Engineer: A phenylalanine stands out in a loop near the start of our target, a putative addiction module antidote protein from Saccharospirillum.

The target sequence is: MPNDKNTFNMADYLLTPHDVYAFLNEALQTKDVSFIASAFGIVAESKGVEIIAQHTHLNCAQLCRAVSEQSEPTLASVLVSLEALQAELSLDTHGH

The starting nanobody, numbered sequentially rather than by an antibody scheme, is: EVQLVESGGGLVQAGGSLRLSCVASGITISNHLLAWYRQPPGNERDWVATIFRGLTYYADSVKGRFTVSRDNAKNTLYLQMNSLEPEDTATYYCWDFPSRIWGQGTLVTVSS

Structure prediction before any mutation:
């Protein structure tokens, strides 16, 4: 059985808040509800979300994990998690 | 049936370049996570590069030398390999998520 060093694990590459925002933005573009829910679960395990939580003083990992546990996450739950992550910075493309 | 077929491998001298292709059928790759792995002779399969939509990630050993890309219209994943070294000699495989299907591989041999 190959060890984790030999396989790609997305959570290991979400090292900064910017990495988290970029990943979630691309996951949302898939328009795949199941994949989007899984993407929040990946974020919940990342170092990037820990950094966000330290700066915002919010339980960002728990909010993201809660989204990932839903078979059909609600829009409200996704928006609450994005706000907690300060994801408005990554979803707001400056210029308008 | 889902298939990934790699091509473009061959013999090249150190310092040279090759471009690998991985053509997918039975799936549409545009929203998938796609990766290149390589297995040096007698060694384990190691991660090389990943692309997910506009995001790319590279193993440290290939950063700056390899570029992963894709052409959604051709349903094809690419790996541009520049400044090749003998240590890059391996069978190169593409891998797809969420299908978790592997290609059959293409051999790259880099001679000194």
């Amino acid at each position: 059985m190959p060890n984790d060093k030999n396989t790609f694990n997305m959570a290991d590459y979400l090292l900064t808040p910017h990495d988290v925002y970029a990943f979630l933005n691309e996951a949302l573009q898939t328009k795949d509800v199941s994949f989007i829910a899984s993407a929040f679960g990946i974020v919940a395990e990342s170092k990037g979300v820990e950094i966000i939580a330290q700066h915002t003083h919010l339980n960002c990992a728990q909010l993201c994990r809660a989204v990932s546990e839903q078979s059909e996450p609600t829009l409200a739950s996704v928006l609450v998690s994005l706000e907690a992550l300060q994801a408005e910075l990554s979803l707001d493309t400056h210029g308008h | 049936e889902v298939q990934l077929v790699e091509s473009g491998g061959g013999l090249v001298q150190a310092g040279g370049s090759l471009r690998l292709s991985c053509v997918a059928s039975g799936i549409t790759i545009s929203n998938h996570l796609l990766a290149w792995y390589r297995q040096p002779p007698g060694n384990e399969r190691d991660w090389v590069a990943t692309i997910f939509r506009g995001l790319t990630y590279y193993a440290d050993s290939v950063k700056g030398r390899f570029t992963v890309s894709r052409d959604n219209a051709k349903n094809t994943l690419y790996l541009q390999m520049n400044s090749l070294e003998p240590e890059d000699t391996a069978t190169y495989y593409c891998w797809d998520f969420p299908s978790r299907i592997w290609g059959q591989g293409t051999l790259v041999t880099v001679s000194s």

Analyst: That residue is the target's Phe8, and the site runs from its loop onto helices bearing Met10, Tyr13, Phe23, Glu26 and Phe35. Every structure and outcome here is computed, with nothing measured in a lab.

Engineer: With the starting design as the baseline, what does Arg53Asp in CDR2 do?

Analyst: The modelled interface deteriorates sharply. Arg53 forms a salt bridge with the target's Glu26, hydrogen-bonds to its backbone and lies against Gln29. The variant has no reliable pose, plausibly because aspartate puts a negative charge beside that glutamate.

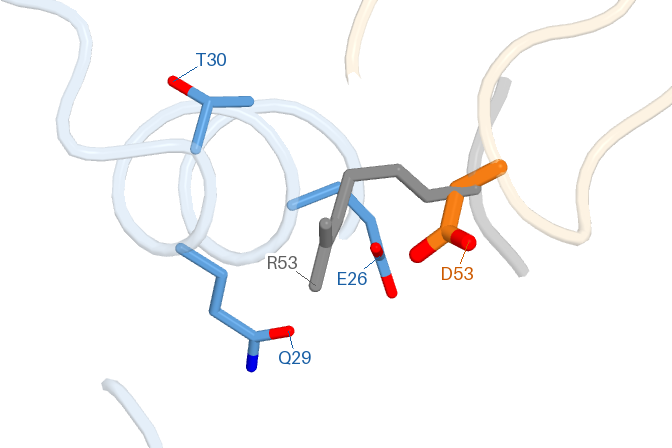
Arg53Asp near the target's Glu26, Gln29 and Thr30, with the old side chain gray, the new one orange and target residues blue. Each close-up shows one of several predicted models, with close polar atoms joined by dashes; the text goes by what most predictions agree on, which may be fewer bonds.

Engineer: What about Leu33Met in CDR1 with Leu55Val in CDR2?

Analyst: Predicted affinity is lower. Met33 keeps leucine's contact with the target's Phe8 and adds Met10, while Val55 gives up the target's Ala22, Phe23 and Glu26. The pose also shifts, and neither mutation can be singled out.

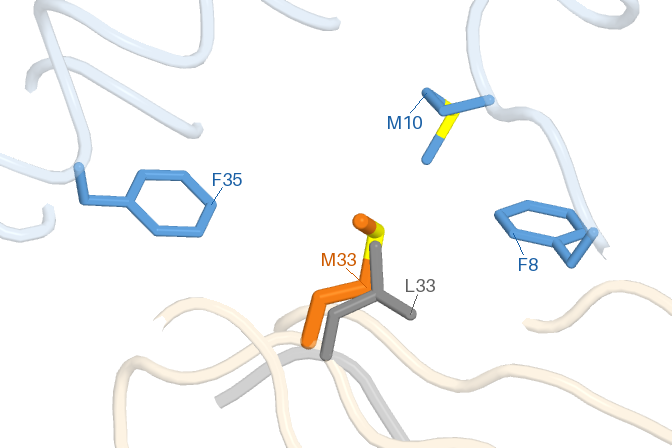
Leu33Met with the target's Phe8, Met10 and Phe35.

Engineer: And Thr50Leu, in CDR2?

Analyst: It brings a large predicted loss. Thr50 sits against the target's Phe8, and with leucine the complex cannot be placed with confidence. A hydrophobic side chain normally suits an aromatic ring, so I suspect there is too little room.

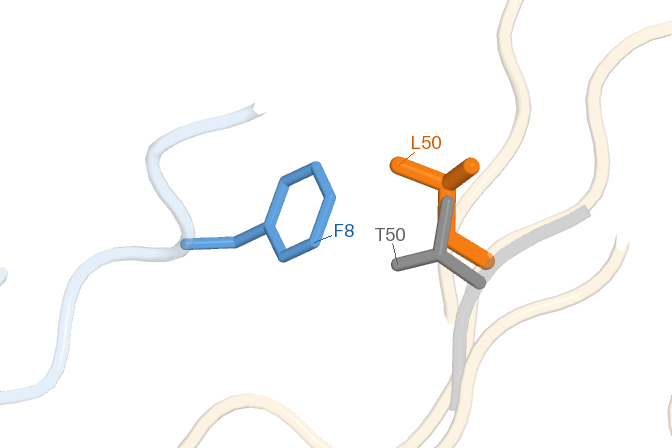
Thr50Leu beside the target's Phe8.

Engineer: How does Thr50Arg fare together with Arg53Thr?

Analyst: The pair comes out far behind in the prediction, with no dependable pose. Arg50 would bring bulk and charge up to the target's Phe8, and Thr53 cannot form the salt bridge to its Glu26. Either could be responsible.

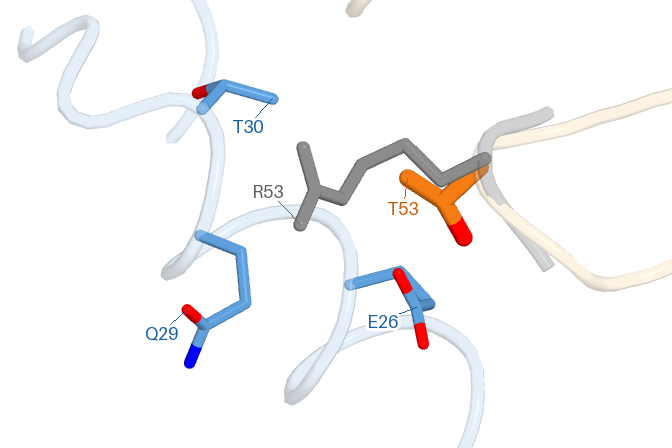
Arg53Thr, laid onto the earlier design's pose, with the target's Glu26, Gln29 and Thr30.

Engineer: What happens with Phe52Tyr and Tyr57Val, both in CDR2?

Analyst: Predicted affinity is much lower. In the baseline, Phe52 nestles among the target's Phe23, Glu26, Ala27, Thr30 and Phe35, while Tyr57 covers its Phe8, Met10 and Tyr13. The variant adds a hydroxyl to one ring and removes the other, and its pose is too uncertain to separate the effects.

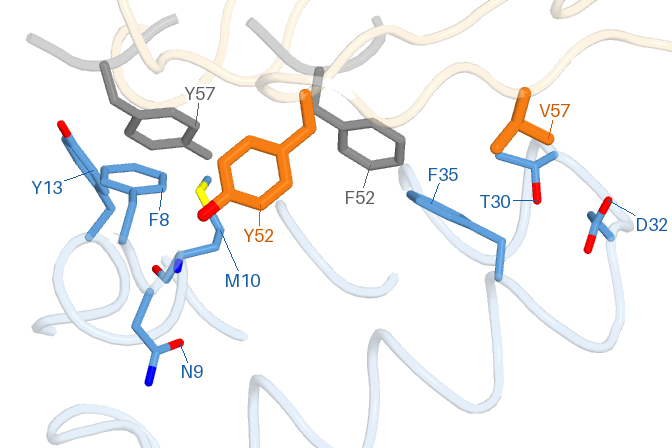
Phe52Tyr and Tyr57Val with target residues including Phe8, Met10, Tyr13 and Phe35.

Engineer: And Phe52Asn combined with Arg53Thr?

Analyst: The modelled interface deteriorates badly, and no trustworthy pose emerges. A small polar asparagine probably suits the hollow between the target's Phe23 and Phe35 poorly, but the arginine's salt bridge goes at the same time.

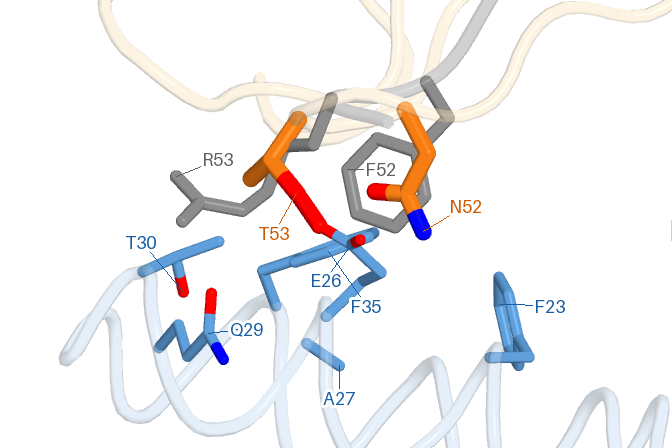
Phe52Asn and Arg53Thr with target residues including Phe23, Glu26 and Phe35.

Engineer: What does Pro98Gln do in CDR3?

Analyst: The modelled interface improves, making this the new baseline. Pro98 has no consistent contact, whereas Gln98 rests against the target's Phe35, perhaps helped by its reach and a freer backbone. The binder's Asp46 and Ala59 also meet the target's Lys5 and Asp4 respectively, though binder Asp60 comes near the like charge of Asp4.

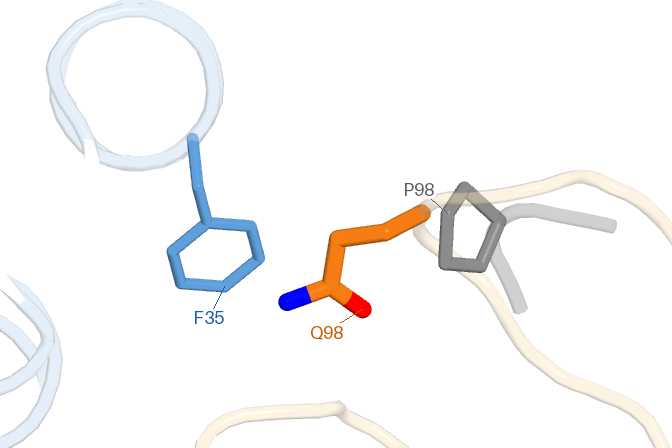
Pro98Gln beside the target's Phe35.

Engineer: From there, what about Gly54Asp with Ala59Pro, in CDR2?

Analyst: Together they give a predicted loss. Gly54 only grazes the target's Glu26, and Asp54 sets a negative charge close to it, while Pro59 drops alanine's contact with the target's Asp4. Repulsion is a plausible cause, though the proline may contribute.

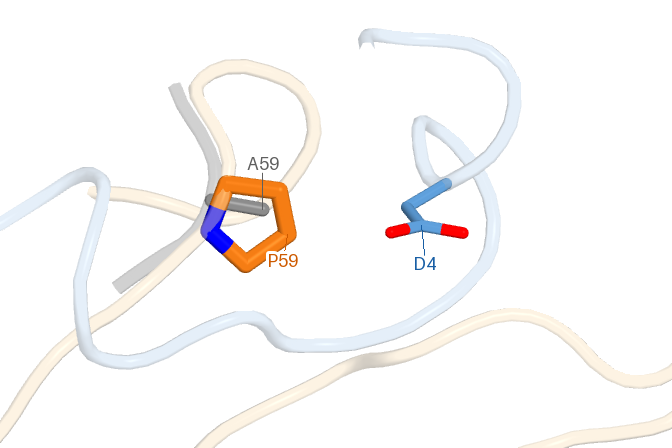
Ala59Pro near the target's Asp4.

Engineer: How does Phe52Leu compare?

Analyst: Predicted affinity is about the same, so the baseline stays. Leu52 still touches the target's Phe23, Glu26 and Phe35 but loses Ala27 and Thr30. A somewhat smaller hydrophobic side chain seems sufficient here.

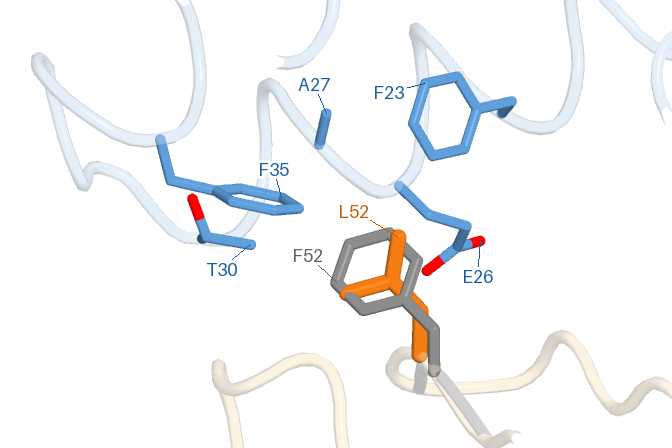
Phe52Leu among the target's Phe23, Glu26, Ala27, Thr30 and Phe35.

Engineer: And Thr50Lys?

Analyst: It falls far behind in the prediction. Threonine's contact with the target's Phe8 gives way to an uncertain pose. Leucine, arginine and lysine are all larger, so crowding is the simplest shared explanation.

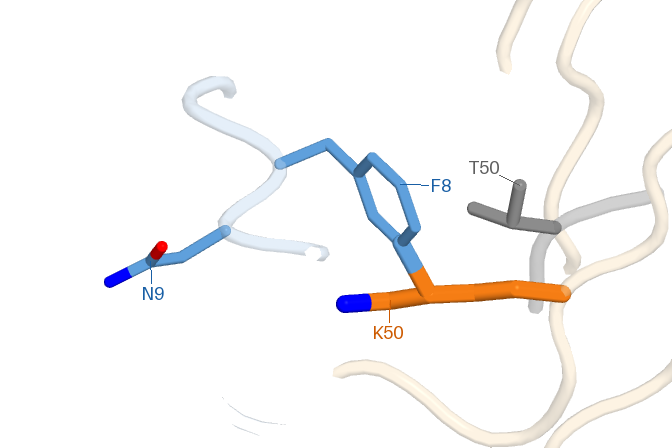
Thr50Lys near the target's Phe8 and Asn9.

Engineer: What does Phe97Tyr do in CDR3?

Analyst: It comes out level in the prediction and is not kept. Either ring lies against the target's Phe35, and the hydroxyl finds no new partner. The contacts with the target's Asp4 and Lys5 vanish at no apparent cost.

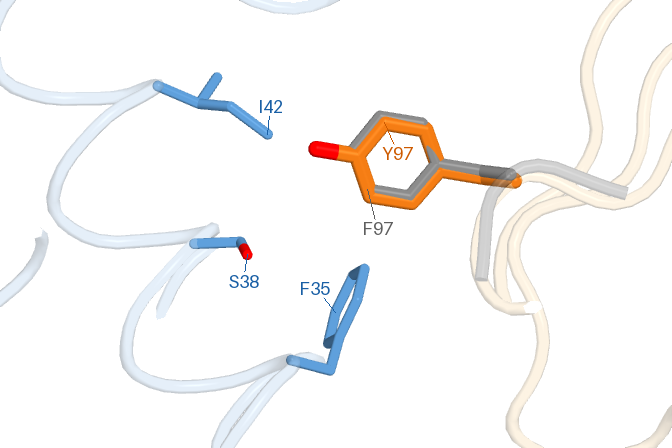
Phe97Tyr with the target's Phe35, Ser38 and Ile42.

Engineer: What about Asn31Asp in CDR1?

Analyst: The modelled interface is no better or worse, so Asn31 stays. Both side chains touch the target's Thr30. They have similar shapes, and that neutral neighbor appears indifferent to the charge.

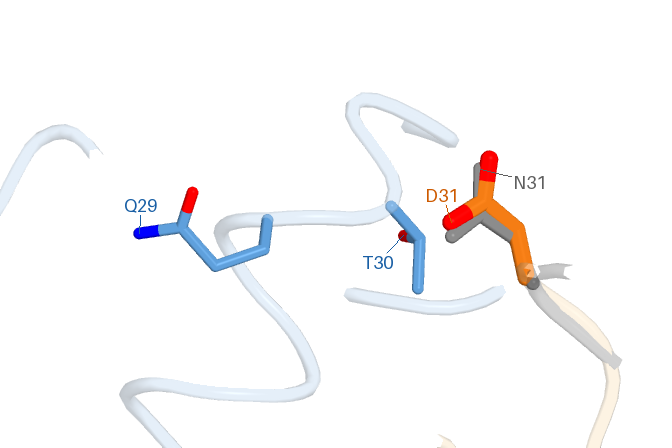
Asn31Asp beside the target's Gln29 and Thr30.

Engineer: And Tyr57Val on its own?

Analyst: The predicted loss is large. Valine still touches the target's Phe8 and Tyr13 but no longer reaches Met10. The binder's framework also loses backbone hydrogen bonds, from Tyr37 to the target's Phe8 and from Trp47 to its Asn6. I infer that the broad ring helps seat the target's loop. This mutation could also account for the earlier loss alongside Phe52Tyr.

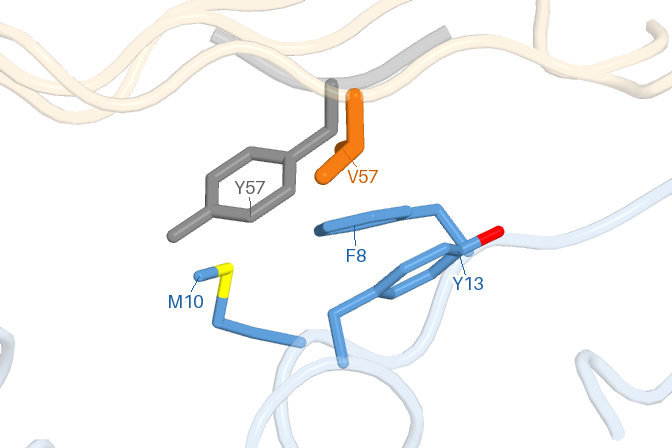
Tyr57Val with the target's Phe8, Met10 and Tyr13.

Engineer: How does Leu55Pro fare?

Analyst: Predicted affinity barely changes, and the baseline stands. Leu55 leans on the target's Phe23 and Glu26, while proline makes no lasting contact. That packing looks dispensable, so its absence is a weak explanation for the earlier result of Leu33Met with Leu55Val.

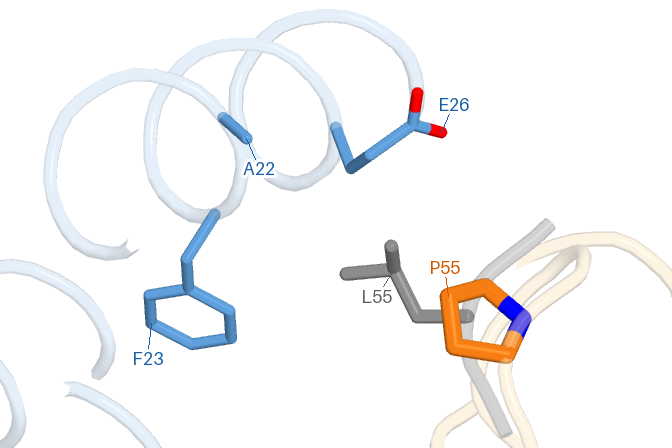
Leu55Pro near the target's Ala22, Phe23 and Glu26.

Engineer: What if Asn31Asp and Phe97Tyr are combined?

Analyst: The variant ties with the baseline in the prediction, and neither mutation is carried forward. Asp31 keeps the contact with the target's Thr30 and Tyr97 the one with its Phe35, just as each does alone.

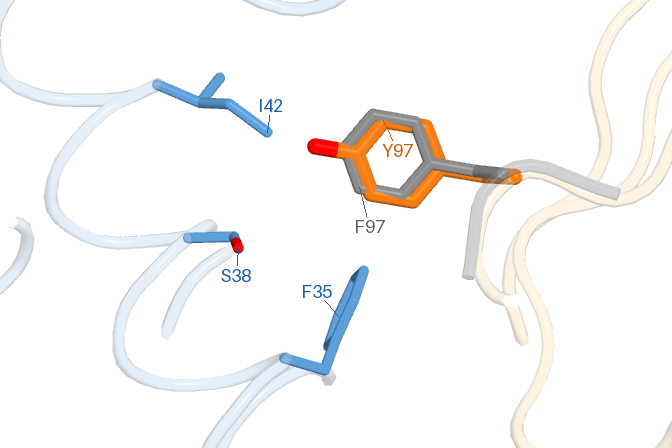
Phe97Tyr in the paired variant, with the target's Phe35, Ser38 and Ile42.

Engineer: And Tyr58Phe in CDR2 with Phe97Asp?

Analyst: That is a predicted gain, and both mutations join the baseline. Tyr58 has no regular contact, and Phe58 only brushes the target's Tyr13. Asp97 gives up the target's Phe35, while the binder's Leu33 picks up the target's Phe8. These contacts do not clearly explain the gain, and neither mutation can take the credit alone.

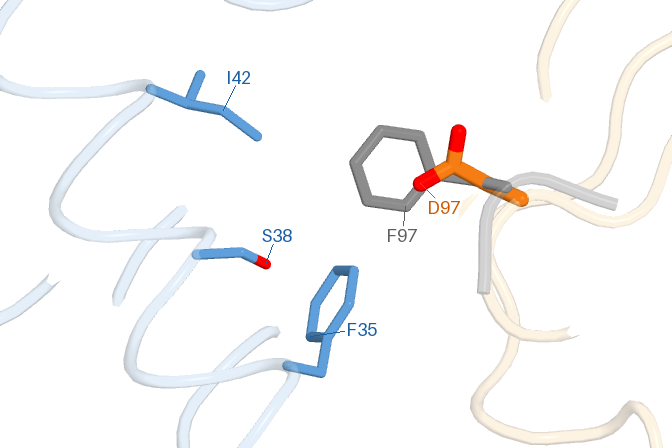
Phe97Asp with the target's Phe35, Ser38 and Ile42.

Engineer: What does Phe52Trp do to that baseline?

Analyst: The modelled interface deteriorates greatly. Trp52 keeps the target's Phe23, Glu26, Ala27 and Phe35 but loses Thr30. The binder's Asn31, Leu33 and Gln98 also come away from the target's Thr30, Phe8 and Phe35, respectively. Since leucine is tolerated here, the larger ring probably pushes neighboring contacts apart.

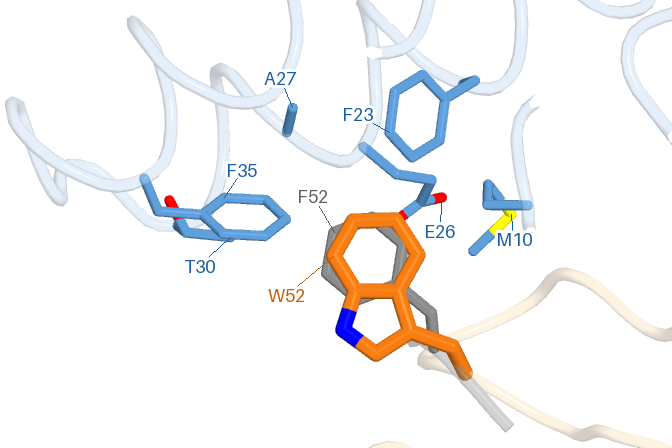
Phe52Trp among target residues including Phe23, Ala27, Thr30 and Phe35.

Engineer: Which design is best overall?

Analyst: The one carrying Tyr58Phe, Phe97Asp and Pro98Gln comes out far ahead of the start in the prediction, with a confidently modelled interface.

Its sequence is: EVQLVESGGGLVQAGGSLRLSCVASGITISNHLLAWYRQPPGNERDWVATIFRGLTYFADSVKGRFTVSRDNAKNTLYLQMNSLEPEDTATYYCWDDQSRIWGQGTLVTVSS

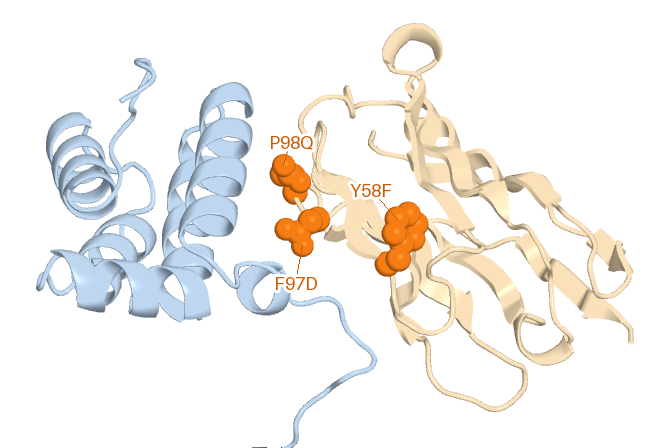
The whole final complex, with the target pale blue, the binder pale orange and side chains that differ from the start as orange spheres.

Engineer: So what does this target want from a binder?

Analyst: Around the target's Phe8, the predictions favor a compact threonine at binder position 50 and a broad tyrosine at 57 that also spans the target's Met10 and Tyr13. Framework residues Tyr37 and Trp47 hydrogen-bond to the backbone of the target's loop.

On the helical side, they favor phenylalanine or leucine at binder position 52, between the target's Phe23 and Phe35, and arginine at 53 to pair with its Glu26. Glutamine at 98 is preferred to proline, and Phe58 with Asp97 is favored as a pair. Binder positions 31, 55 and 97 tolerate some change.

The predictions argue against larger side chains at 50, tryptophan at 52, shrinking 57 to valine, and negative charge facing the target's Glu26, at 53 and possibly at 54.